The starting design is an antibody Fv modelled against a FeoA domain from Eubacteriales. Its heavy chain (HC) lies across the target's strands and reaches a neighboring helix with CDR-H3, while its light chain (LC) makes a smaller contact.

Target: MPLNLADKNKIYIIQRIVGNKDMVHRLQSLGFVVGSKISVLSEINENYVVVIKDIKIGLAKEYVKRIIVA

Starting design: VH: EVQLVQSGAEVKKPGASVKVSCKASGYTFTYFVIHWVRQAPGQGLEWIGGILPLNGDTKYRQKFQGRVTMTADTSTSTVYMELSSLRSEDTAVYYCARYLQDEDSSGTPQLKMVWGQGTLVTVSS VL: DVQVTQSPSSLSASVGDRVTITCRSSQSDDDDDDDNIISWYLHKPGKAPQLLIYENSNRASGVPDRFSGSGSGTDFTLTISSLQPEDFATYYCMQEDNEPFTFGQGTKVEIK

Structure prediction before any mutation:
């Protein structure tokens, strides 16, 4: 499921990242890689605070919806 | 070399159960969902369900809820799909599959499905 | 479960034709932020299905440019711009929202 639909404060595993080359590589450079654990802490006005590798990162919904988790 | 290798064909009588195995190799088994899809002769594709081996979390199509059980054995990197109370309409080829994300030579993201070879289950009196 | 309905159920076409197949999903809830996620598959008897399109419009690895997907909301389209001999098969859409996945009934593309 896209990460924007995930339950808050639950740990998921990144299954795939959808997008063009630049978007995928940008997310990967921030630590969003297939097989990583991820969670959503909060959402405010289509902006998400996610946790990856114990680091909090703010992402717009447009990026978050491209991270597919399970 | 992501590969999914399934168990062999089965012949069952109505009311019995079947357990199909899907052995995975070439990746970190526990982190990726294994999906199960079937096709009965002359019918369309049906998604049955999926399992995340890491925690055993499963999702089943409602039609199969109560008759299907998916399990994973991390020591053998194998997923099992068990279908109970078999009927003649359960005669089908059963496939396991997973998504594989990769990149082409220019670094452009690519997605494909890796499929098992299929397992024919025949339910007949 | 969300249902998906394909149209047409079958069609006859010649090599070089433009082919269009549609997929309509039912909505299972009232969530306004519900973006349906559609994938398209090609299937030939005796072979495993082949993923063509994922996330509505993205071509899968190794899929030729003649295949394209479009649509949003509940209505989606697979287009084959110039049909090739290897494209005679049955095509399925699949809804893969965070709910259980469901396939359409299939569209058989036959040689004419």
């Amino acid at each position: 499921m896209p990460l924007n639909l995930a339950d808050k404060n639950k740990i998921y595993i990144i299954q795939r990242i959808v997008g063009n080359k630049d978007m995928v590589h940008r997310l990967q450079s921030l630590g969003f890689v297939v097989g990583s654990k991820i969670s959503v802490l909060s959402e405010i006005n289509e902006n998400y605070v996610v946790v990856i590798k114990d680091i909090k990162i703010g992402l717009a919904k447009e990026y978050v919806k491209r991270i597919i988790v399970a | 070399e992501v590969q999914l290798v399934q168990s062999g064909a089965e012949v069952k009588k109505p009311g019995a159960s079947v357990k199909v195995s899907c052995k995975a190799s070439g990746y970190t088994f526990t982190y990726f969902v294994i999906h199960w899809v079937r096709q009965a002769p002359g019918q369309g594709l049906e998604w049955i369900g999926g399992i995340l081996p890491l925690n055993g979390d499963t999702k089943y199509r409602q039609k199969f809820q109560g008759r299907v059980t998916m399990t994973a054995d991390t020591s053998t990197s194998t997923v099992y799909m068990e279908l109970s109370s078999l009927r003649s309409e359960d005669t089908a080829v059963y496939y396991c599959a997973r998504y594989l994300q990769d990149e082409d030579s220019s670094g452009t993201p690519q997605l494909k499905m890796v499929w098992g070879q299929g397992t024919l289950v025949t339910v007949s009196s | 479960d969300v249902q998906v309905t394909q149209s047409p159920s079958s069609l006859s076409a010649s090599v070089g034709d433009r082919v269009t197949i549609t997929c309509r999903s039912s909505q299972s809830d009232d969530d306004d932020d519900d973006d349906n996620i559609i994938s398209w598959y090609l299937h030939k008897p005796g072979k495993a299905p082949q993923l063509l399109i994922y996330e509505n419009s993205n071509r899968a690895s190794g899929v030729p440019d003649r295949f394209s997907g479009s649509g949003s909301g509940t209505d989606f389209t697979l287009t084959i711009s110039s049909l090739q001999p290897e494209d005679f098969a049955t095509y399925y859409c699949m809804q893969e929202d965070n709910e259980p996945f469901t396939f359409g009934q299939g569209t058989k593309v036959e040689i004419k």

All structures here are computed, so read every effect on binding as a prediction, not a measurement. Numbering runs sequentially along each chain. Binder residues carry HC or LC, and unprefixed residues belong to the target. Each step edits the template, the best design so far.

## Step 1: HC F32Q

Q: HC Phe32, in CDR-H1, rests against Val34 and Gly35. What is the net effect of HC F32Q on binding?

A: A large predicted loss. The model cannot place this variant reliably. Polar glutamine is probably a poor substitute for a ring against this nonpolar patch.

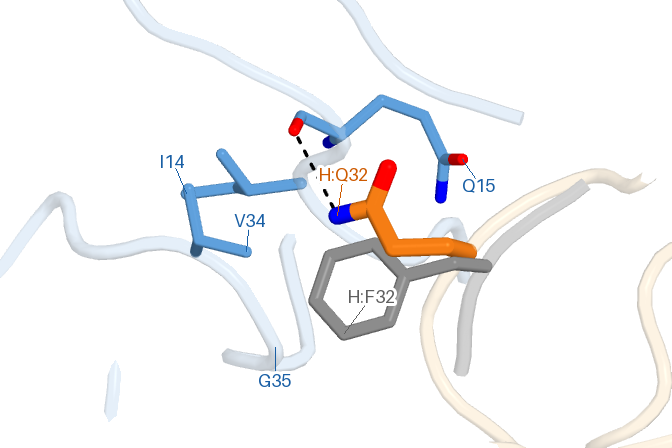
HC F32Q, with the old side chain gray, the new one orange, and target Ile14, Gln15, Val34 and Gly35 blue. Dashes in these pictures mark polar contacts in a single prediction; the text goes by what most predictions agree on, which may be fewer bonds.

## Step 2: HC L54Y, LC D97Y

Q: HC Leu54, in CDR-H2, touches Ile13, while LC Asp97, in CDR-L3, has no stable partner. Do HC L54Y and LC D97Y loosen the binder's hold?

A: No, the predicted hold becomes firmer, and both edits enter the template. HC Tyr54 lies against Ile13 and Lys37, hydrogen bonding to the lysine. LC Tyr97 meets Leu5, and LC Glu55 gains a salt bridge to Arg16. The rings plausibly cover more surface, though neither can be credited alone.

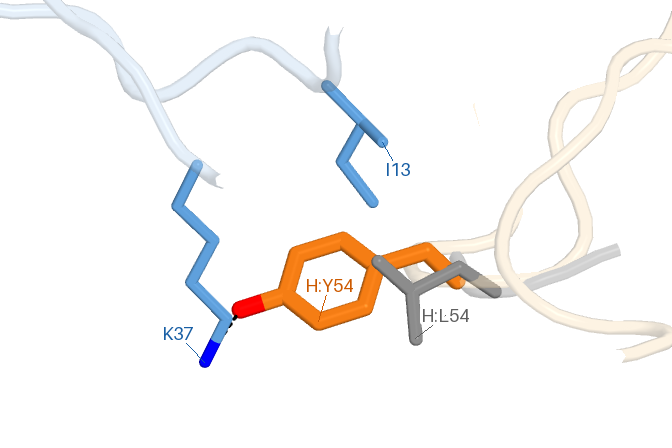
HC L54Y beside Ile13 and Lys37.

## Step 3: HC Y54F, HC S106G

Q: HC Tyr54 hydrogen bonds to Lys37, and the backbone of HC Ser106, in CDR-H3, to Lys21. What should we expect from HC Y54F with HC S106G?

A: Essentially no effect is expected, and the template stays. HC Phe54 loses the hydrogen bond but still touches Ile13 and Lys37, and HC Gly106 keeps the backbone bond. Both hydroxyls appear dispensable.

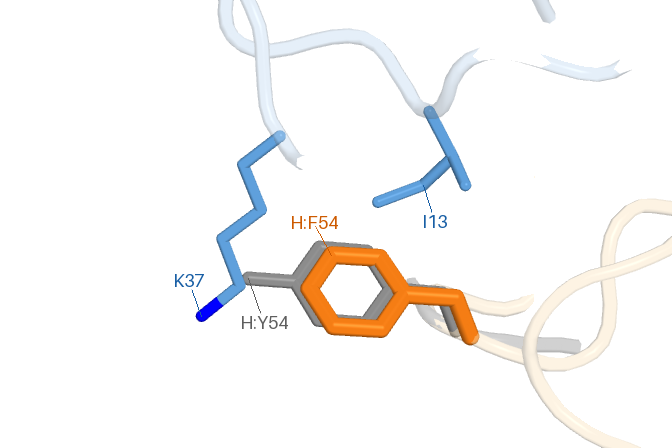
HC Y54F beside Ile13 and Lys37.

## Step 4: HC F32L, HC Y99D

Q: HC Phe32 sits on Val34, and HC Tyr99, in CDR-H3, grazes Arg16. What is the net effect of HC F32L with HC Y99D?

A: About none is predicted, so neither is kept. HC Leu32 only brushes Gln15 and Val34, while HC Asp99 forms a salt bridge with Arg16. The charge pair may offset poorer packing.

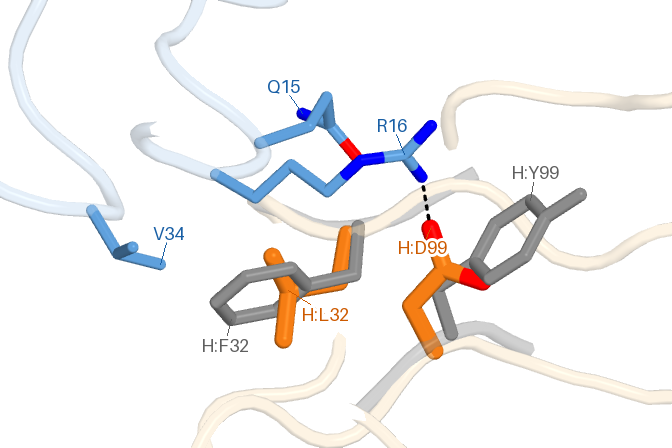
HC F32L and HC Y99D with Gln15, Arg16 and Val34.

## Step 5: HC V33Q, HC Q101W

Q: The backbone of HC Val33 hydrogen bonds to Gln15. HC Gln101 leans on Arg16 and bonds to the Ile17 backbone. Do HC V33Q and HC Q101W weaken the hold?

A: Yes, the modelled hold is reduced. HC Gln33 keeps its bond and reaches Ala70, but HC Trp101 retains only the Arg16 contact. Despite gains elsewhere, CDR-H3 loses contacts with Lys21 and Val24. The bulky indole may displace the loop.

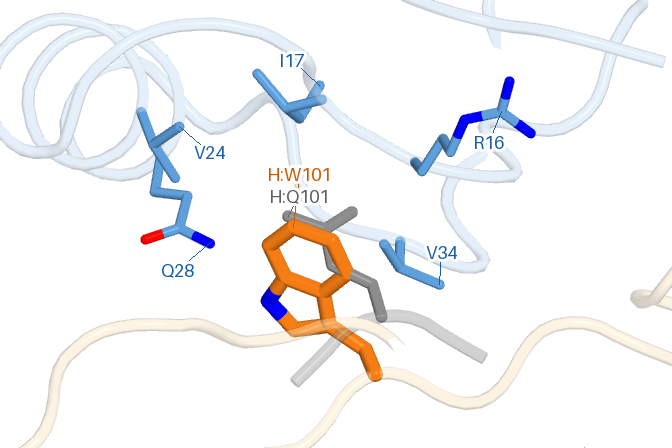
HC Q101W among Arg16, Ile17, Val24, Gln28 and Val34.

## Step 6: HC Y31D

Q: HC Tyr31, in CDR-H1, covers Ile13 and Gly35, and its backbone bonds to Gln15. What is the expected effect of HC Y31D?

A: It is expected to enhance binding, and it joins the template. HC Asp31 keeps only the backbone bond, so the contacts do not explain the gain. Negative charge may suit this lysine-rich target.

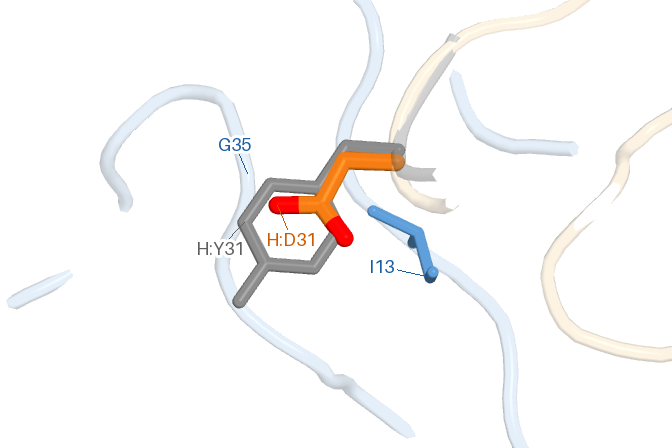
HC Y31D beside Ile13 and Gly35.

## Step 7: HC V33G

Q: HC Val33, in CDR-H1, holds Gln15 through its backbone. What is the net effect of HC V33G?

A: A net loss in predicted binding. The bond survives, leaving no explanation in the contacts. Glycine may make the loop too flexible.

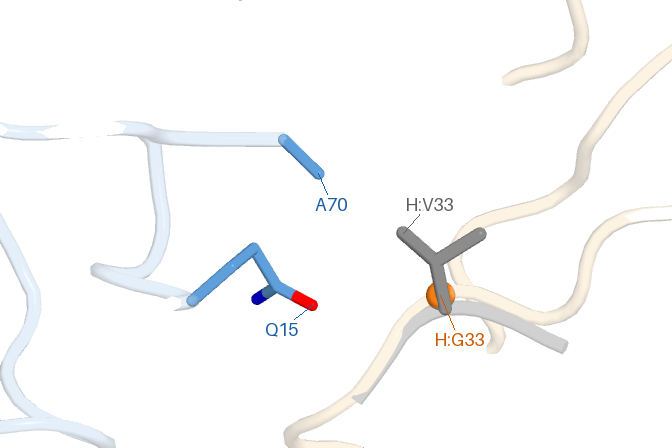
HC V33G near Gln15 and Ala70.

## Step 8: HC F32L

Q: HC Phe32 presses against Val34. Does HC F32L alone reduce the hold?

A: Yes, the computed hold weakens. HC Leu32 touches Gln15 instead, HC Asp31 picks up Gly35, and HC Gln101 stops packing against Arg16. Leucine is hydrophobic but apparently cannot fill the ring's place, which fits the trade-off suggested in step 4.

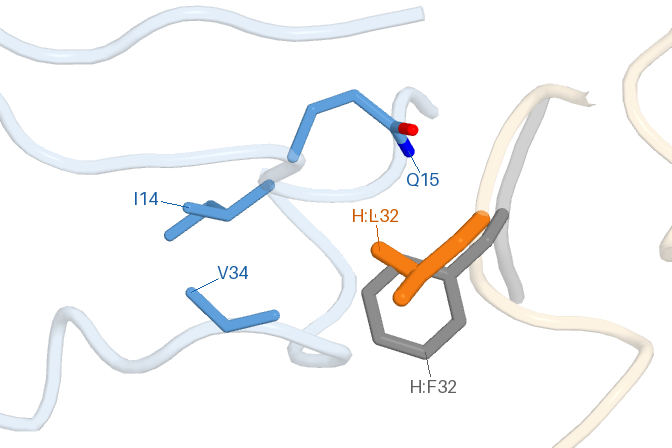
HC F32L with Ile14, Gln15 and Val34.

## Step 9: HC F32Q, HC G107D

Q: HC Phe32 contacts Val34, while HC Gly107, in CDR-H3, skims Lys21. What should HC F32Q with HC G107D do?

A: They are expected to diminish binding greatly. HC Gln32 hardly reaches Ile14, Gln15 and Val34, HC Asp107 forms no salt bridge with Lys21, and CDR-H3 sheds contacts with Arg16 and Lys21. Given step 1, the missing ring is the likelier cause.

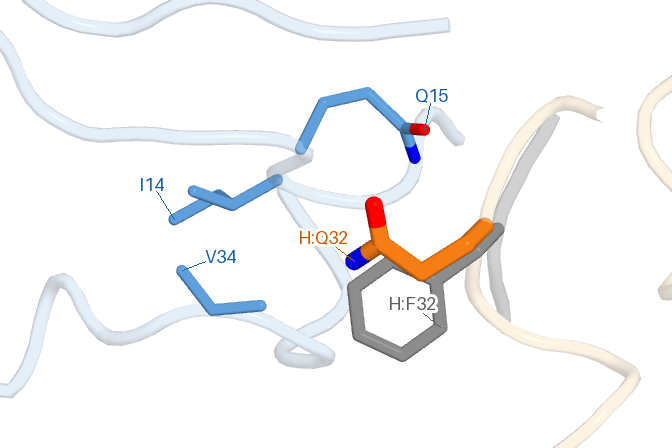
HC F32Q with Ile14, Gln15 and Val34.

## Step 10: HC P109G

Q: HC Pro109, in CDR-H3, nestles against Asn20, Lys21 and Val24 at the start of a helix. What is the net effect of HC P109G?

A: A predicted net loss. HC Gly109 makes no lasting contact, and HC Gln101 and HC Ser106 lose their hydrogen bonds. Proline probably both supplies a nonpolar surface and braces the loop.

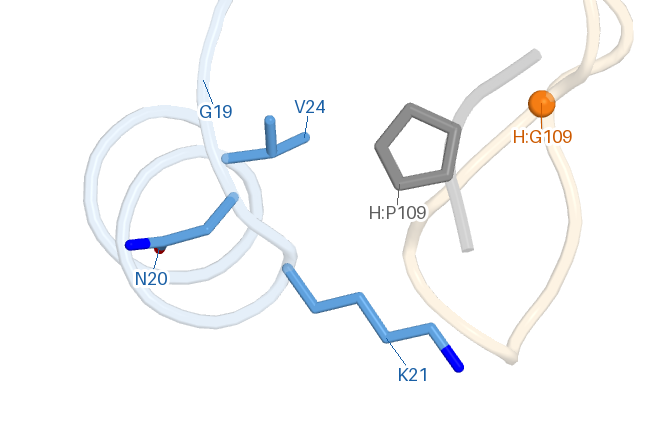
HC P109G beside Gly19, Asn20, Lys21 and Val24.

## Step 11: HC P109G, LC Y97R

Q: HC Pro109 meets that same helix, and LC Tyr97 lies on Pro2 and Leu5. Do HC P109G and LC Y97R loosen the hold?

A: Yes, the predicted hold is reduced. HC Gly109 again disengages, and LC Arg97 keeps only Leu5. Losing the proline could suffice, so the arginine's own effect is unclear.

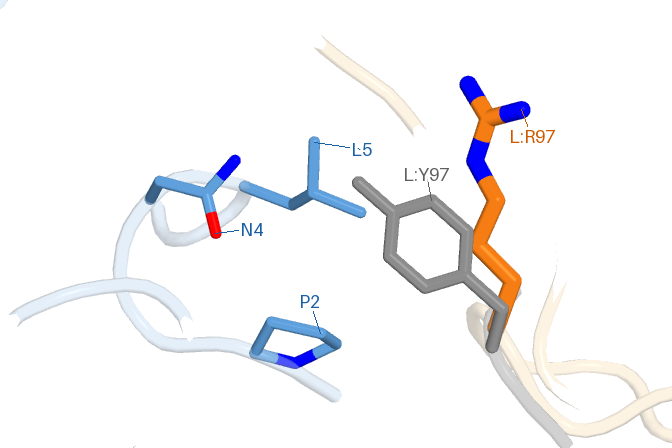
LC Y97R near Pro2, Asn4 and Leu5.

## Step 12: HC Y99D, HC Q101E

Q: HC Tyr99 lightly touches Arg16, while HC Gln101 engages Arg16 and the Ile17 backbone. What is expected of HC Y99D with HC Q101E?

A: They are expected to diminish binding. HC Asp99 forms no salt bridge this time, HC Glu101 finds no steady partner, and contacts with Lys21 and Val24 fall away. Glutamate lacks glutamine's hydrogen bond donor, which the Ile17 backbone may need.

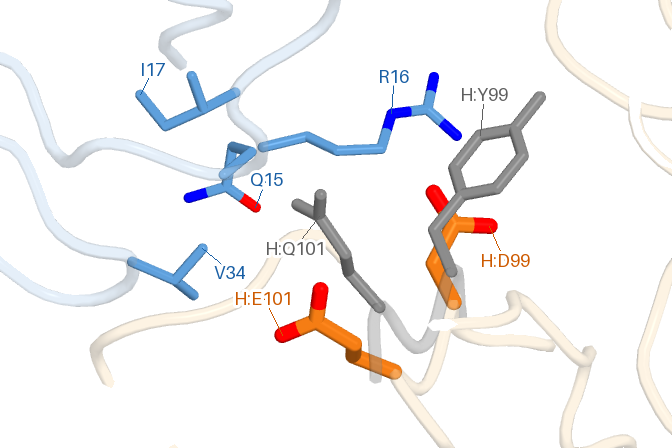
HC Q101E and HC Y99D with Gln15, Arg16, Ile17 and Val34.

## Step 13: HC D31Y, HC D57L

Q: The HC Asp31 backbone bonds to Gln15, and HC Asp57, in CDR-H2, forms a salt bridge with Lys10. What is the net effect of HC D31Y with HC D57L?

A: A net loss in modelled binding. HC Tyr31 regains Ile13 and Gly35, but HC Leu57 loses Lys10. Undoing step 6 probably hurts, and the broken salt bridge may add to the cost.

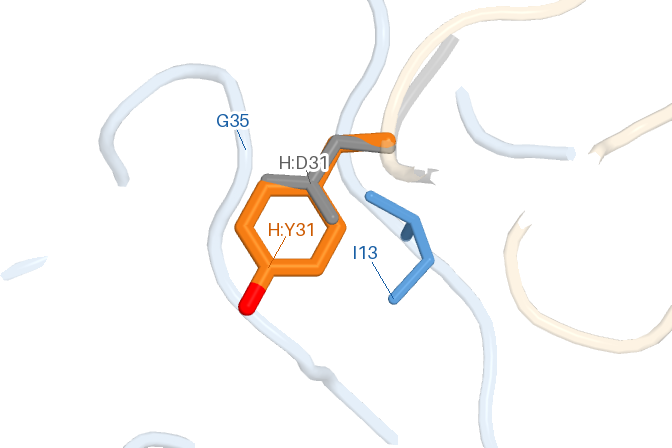
HC D31Y beside Ile13 and Gly35.

## Step 14: HC F32P, HC L52I

Q: HC Phe32 rests on Val34, and HC Leu52, in CDR-H2, on Ala70. Do HC F32P and HC L52I reduce the hold?

A: Yes, the predicted hold is far weaker, and no dependable bound arrangement emerges. Proline removes the aromatic ring and may distort CDR-H1, though the isoleucine's share is unknown.

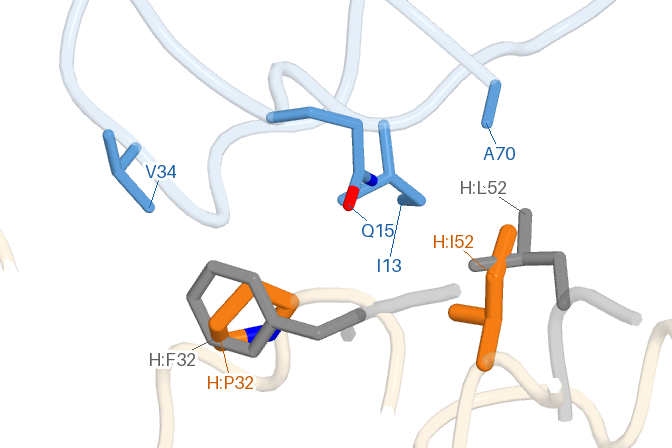
HC L52I and HC F32P with Ile13, Gln15, Val34 and Ala70.

## Step 15: HC Y54Q

Q: HC Tyr54 spans Ile13 and Lys37. What is the expected effect of HC Y54Q?

A: It is expected to diminish binding. HC Gln54 touches only Ile13, and LC Asp33 comes near the like-charged Glu46. Since phenylalanine is tolerated here, a ring lying along the lysine seems to be what matters.

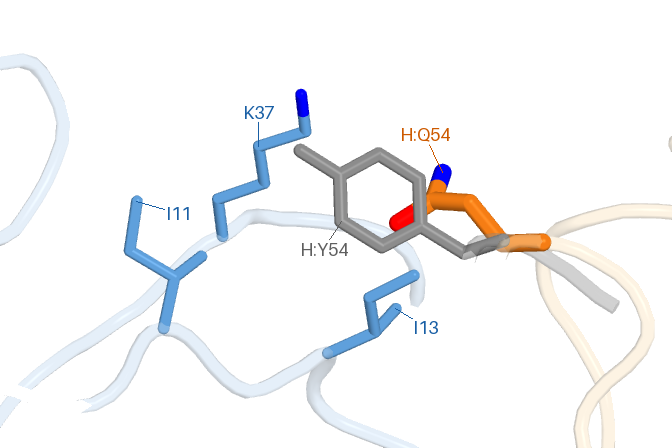
HC Y54Q near Ile11, Ile13 and Lys37.

## Step 16: HC V33A, LC E96D

Q: The HC Val33 backbone bonds to Gln15, and LC Glu96, in CDR-L3, forms a salt bridge with Arg16. What is the net effect of HC V33A with LC E96D?

A: A large predicted gain, and both edits enter the template. HC Ala33 keeps its bond, while LC Asp96 keeps the salt bridge and adds a hydrogen bond from its own backbone to Arg16. LC Glu55 and LC Tyr97 trade Arg16 and Leu5 for bonds to the backbones of Gly19 and Lys65, respectively. Shorter side chains may let the Fv settle closer without glycine's flexibility, but neither edit is tested alone.

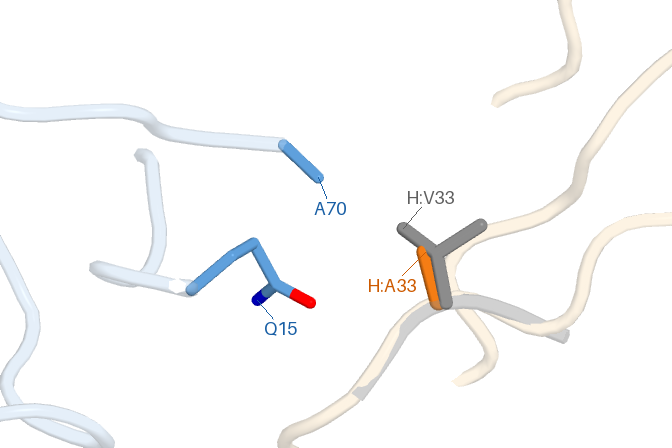
HC V33A near Gln15 and Ala70.

## What this target favors

The step 16 variant ranks highest, with predicted binding far better than the starting design's. It carries HC Y31D, HC V33A, HC L54Y, LC E96D and LC D97Y.

Final design: VH: EVQLVQSGAEVKKPGASVKVSCKASGYTFTDFAIHWVRQAPGQGLEWIGGILPYNGDTKYRQKFQGRVTMTADTSTSTVYMELSSLRSEDTAVYYCARYLQDEDSSGTPQLKMVWGQGTLVTVSS VL: DVQVTQSPSSLSASVGDRVTITCRSSQSDDDDDDDNIISWYLHKPGKAPQLLIYENSNRASGVPDRFSGSGSGTDFTLTISSLQPEDFATYYCMQDYNEPFTFGQGTKVEIK

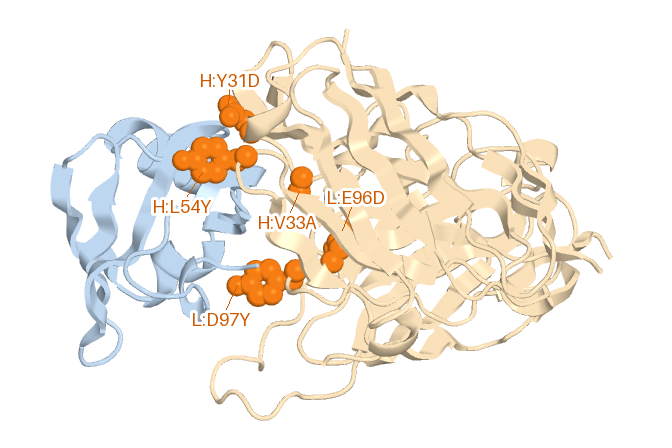
The final complex, with the target pale blue, the binder pale orange, and side chains that differ from the start as orange spheres.

The predictions favor phenylalanine at HC 32 against Val34, and an aromatic ring at HC 54 across Ile13 and Lys37. In CDR-H3, they favor HC Pro109 against the helix and probably HC Gln101 at the Ile17 backbone. Aspartate beats tyrosine at HC 31. Paired edits also support alanine at HC 33, tyrosine at LC 97, and aspartates at LC 96 and HC 57 facing Arg16 and Lys10.

The same predictions argue against removing the ring at HC 32 or HC 54, placing glycine at HC 33 or HC 109, and, less certainly, putting a bulky or acidic side chain at HC 101.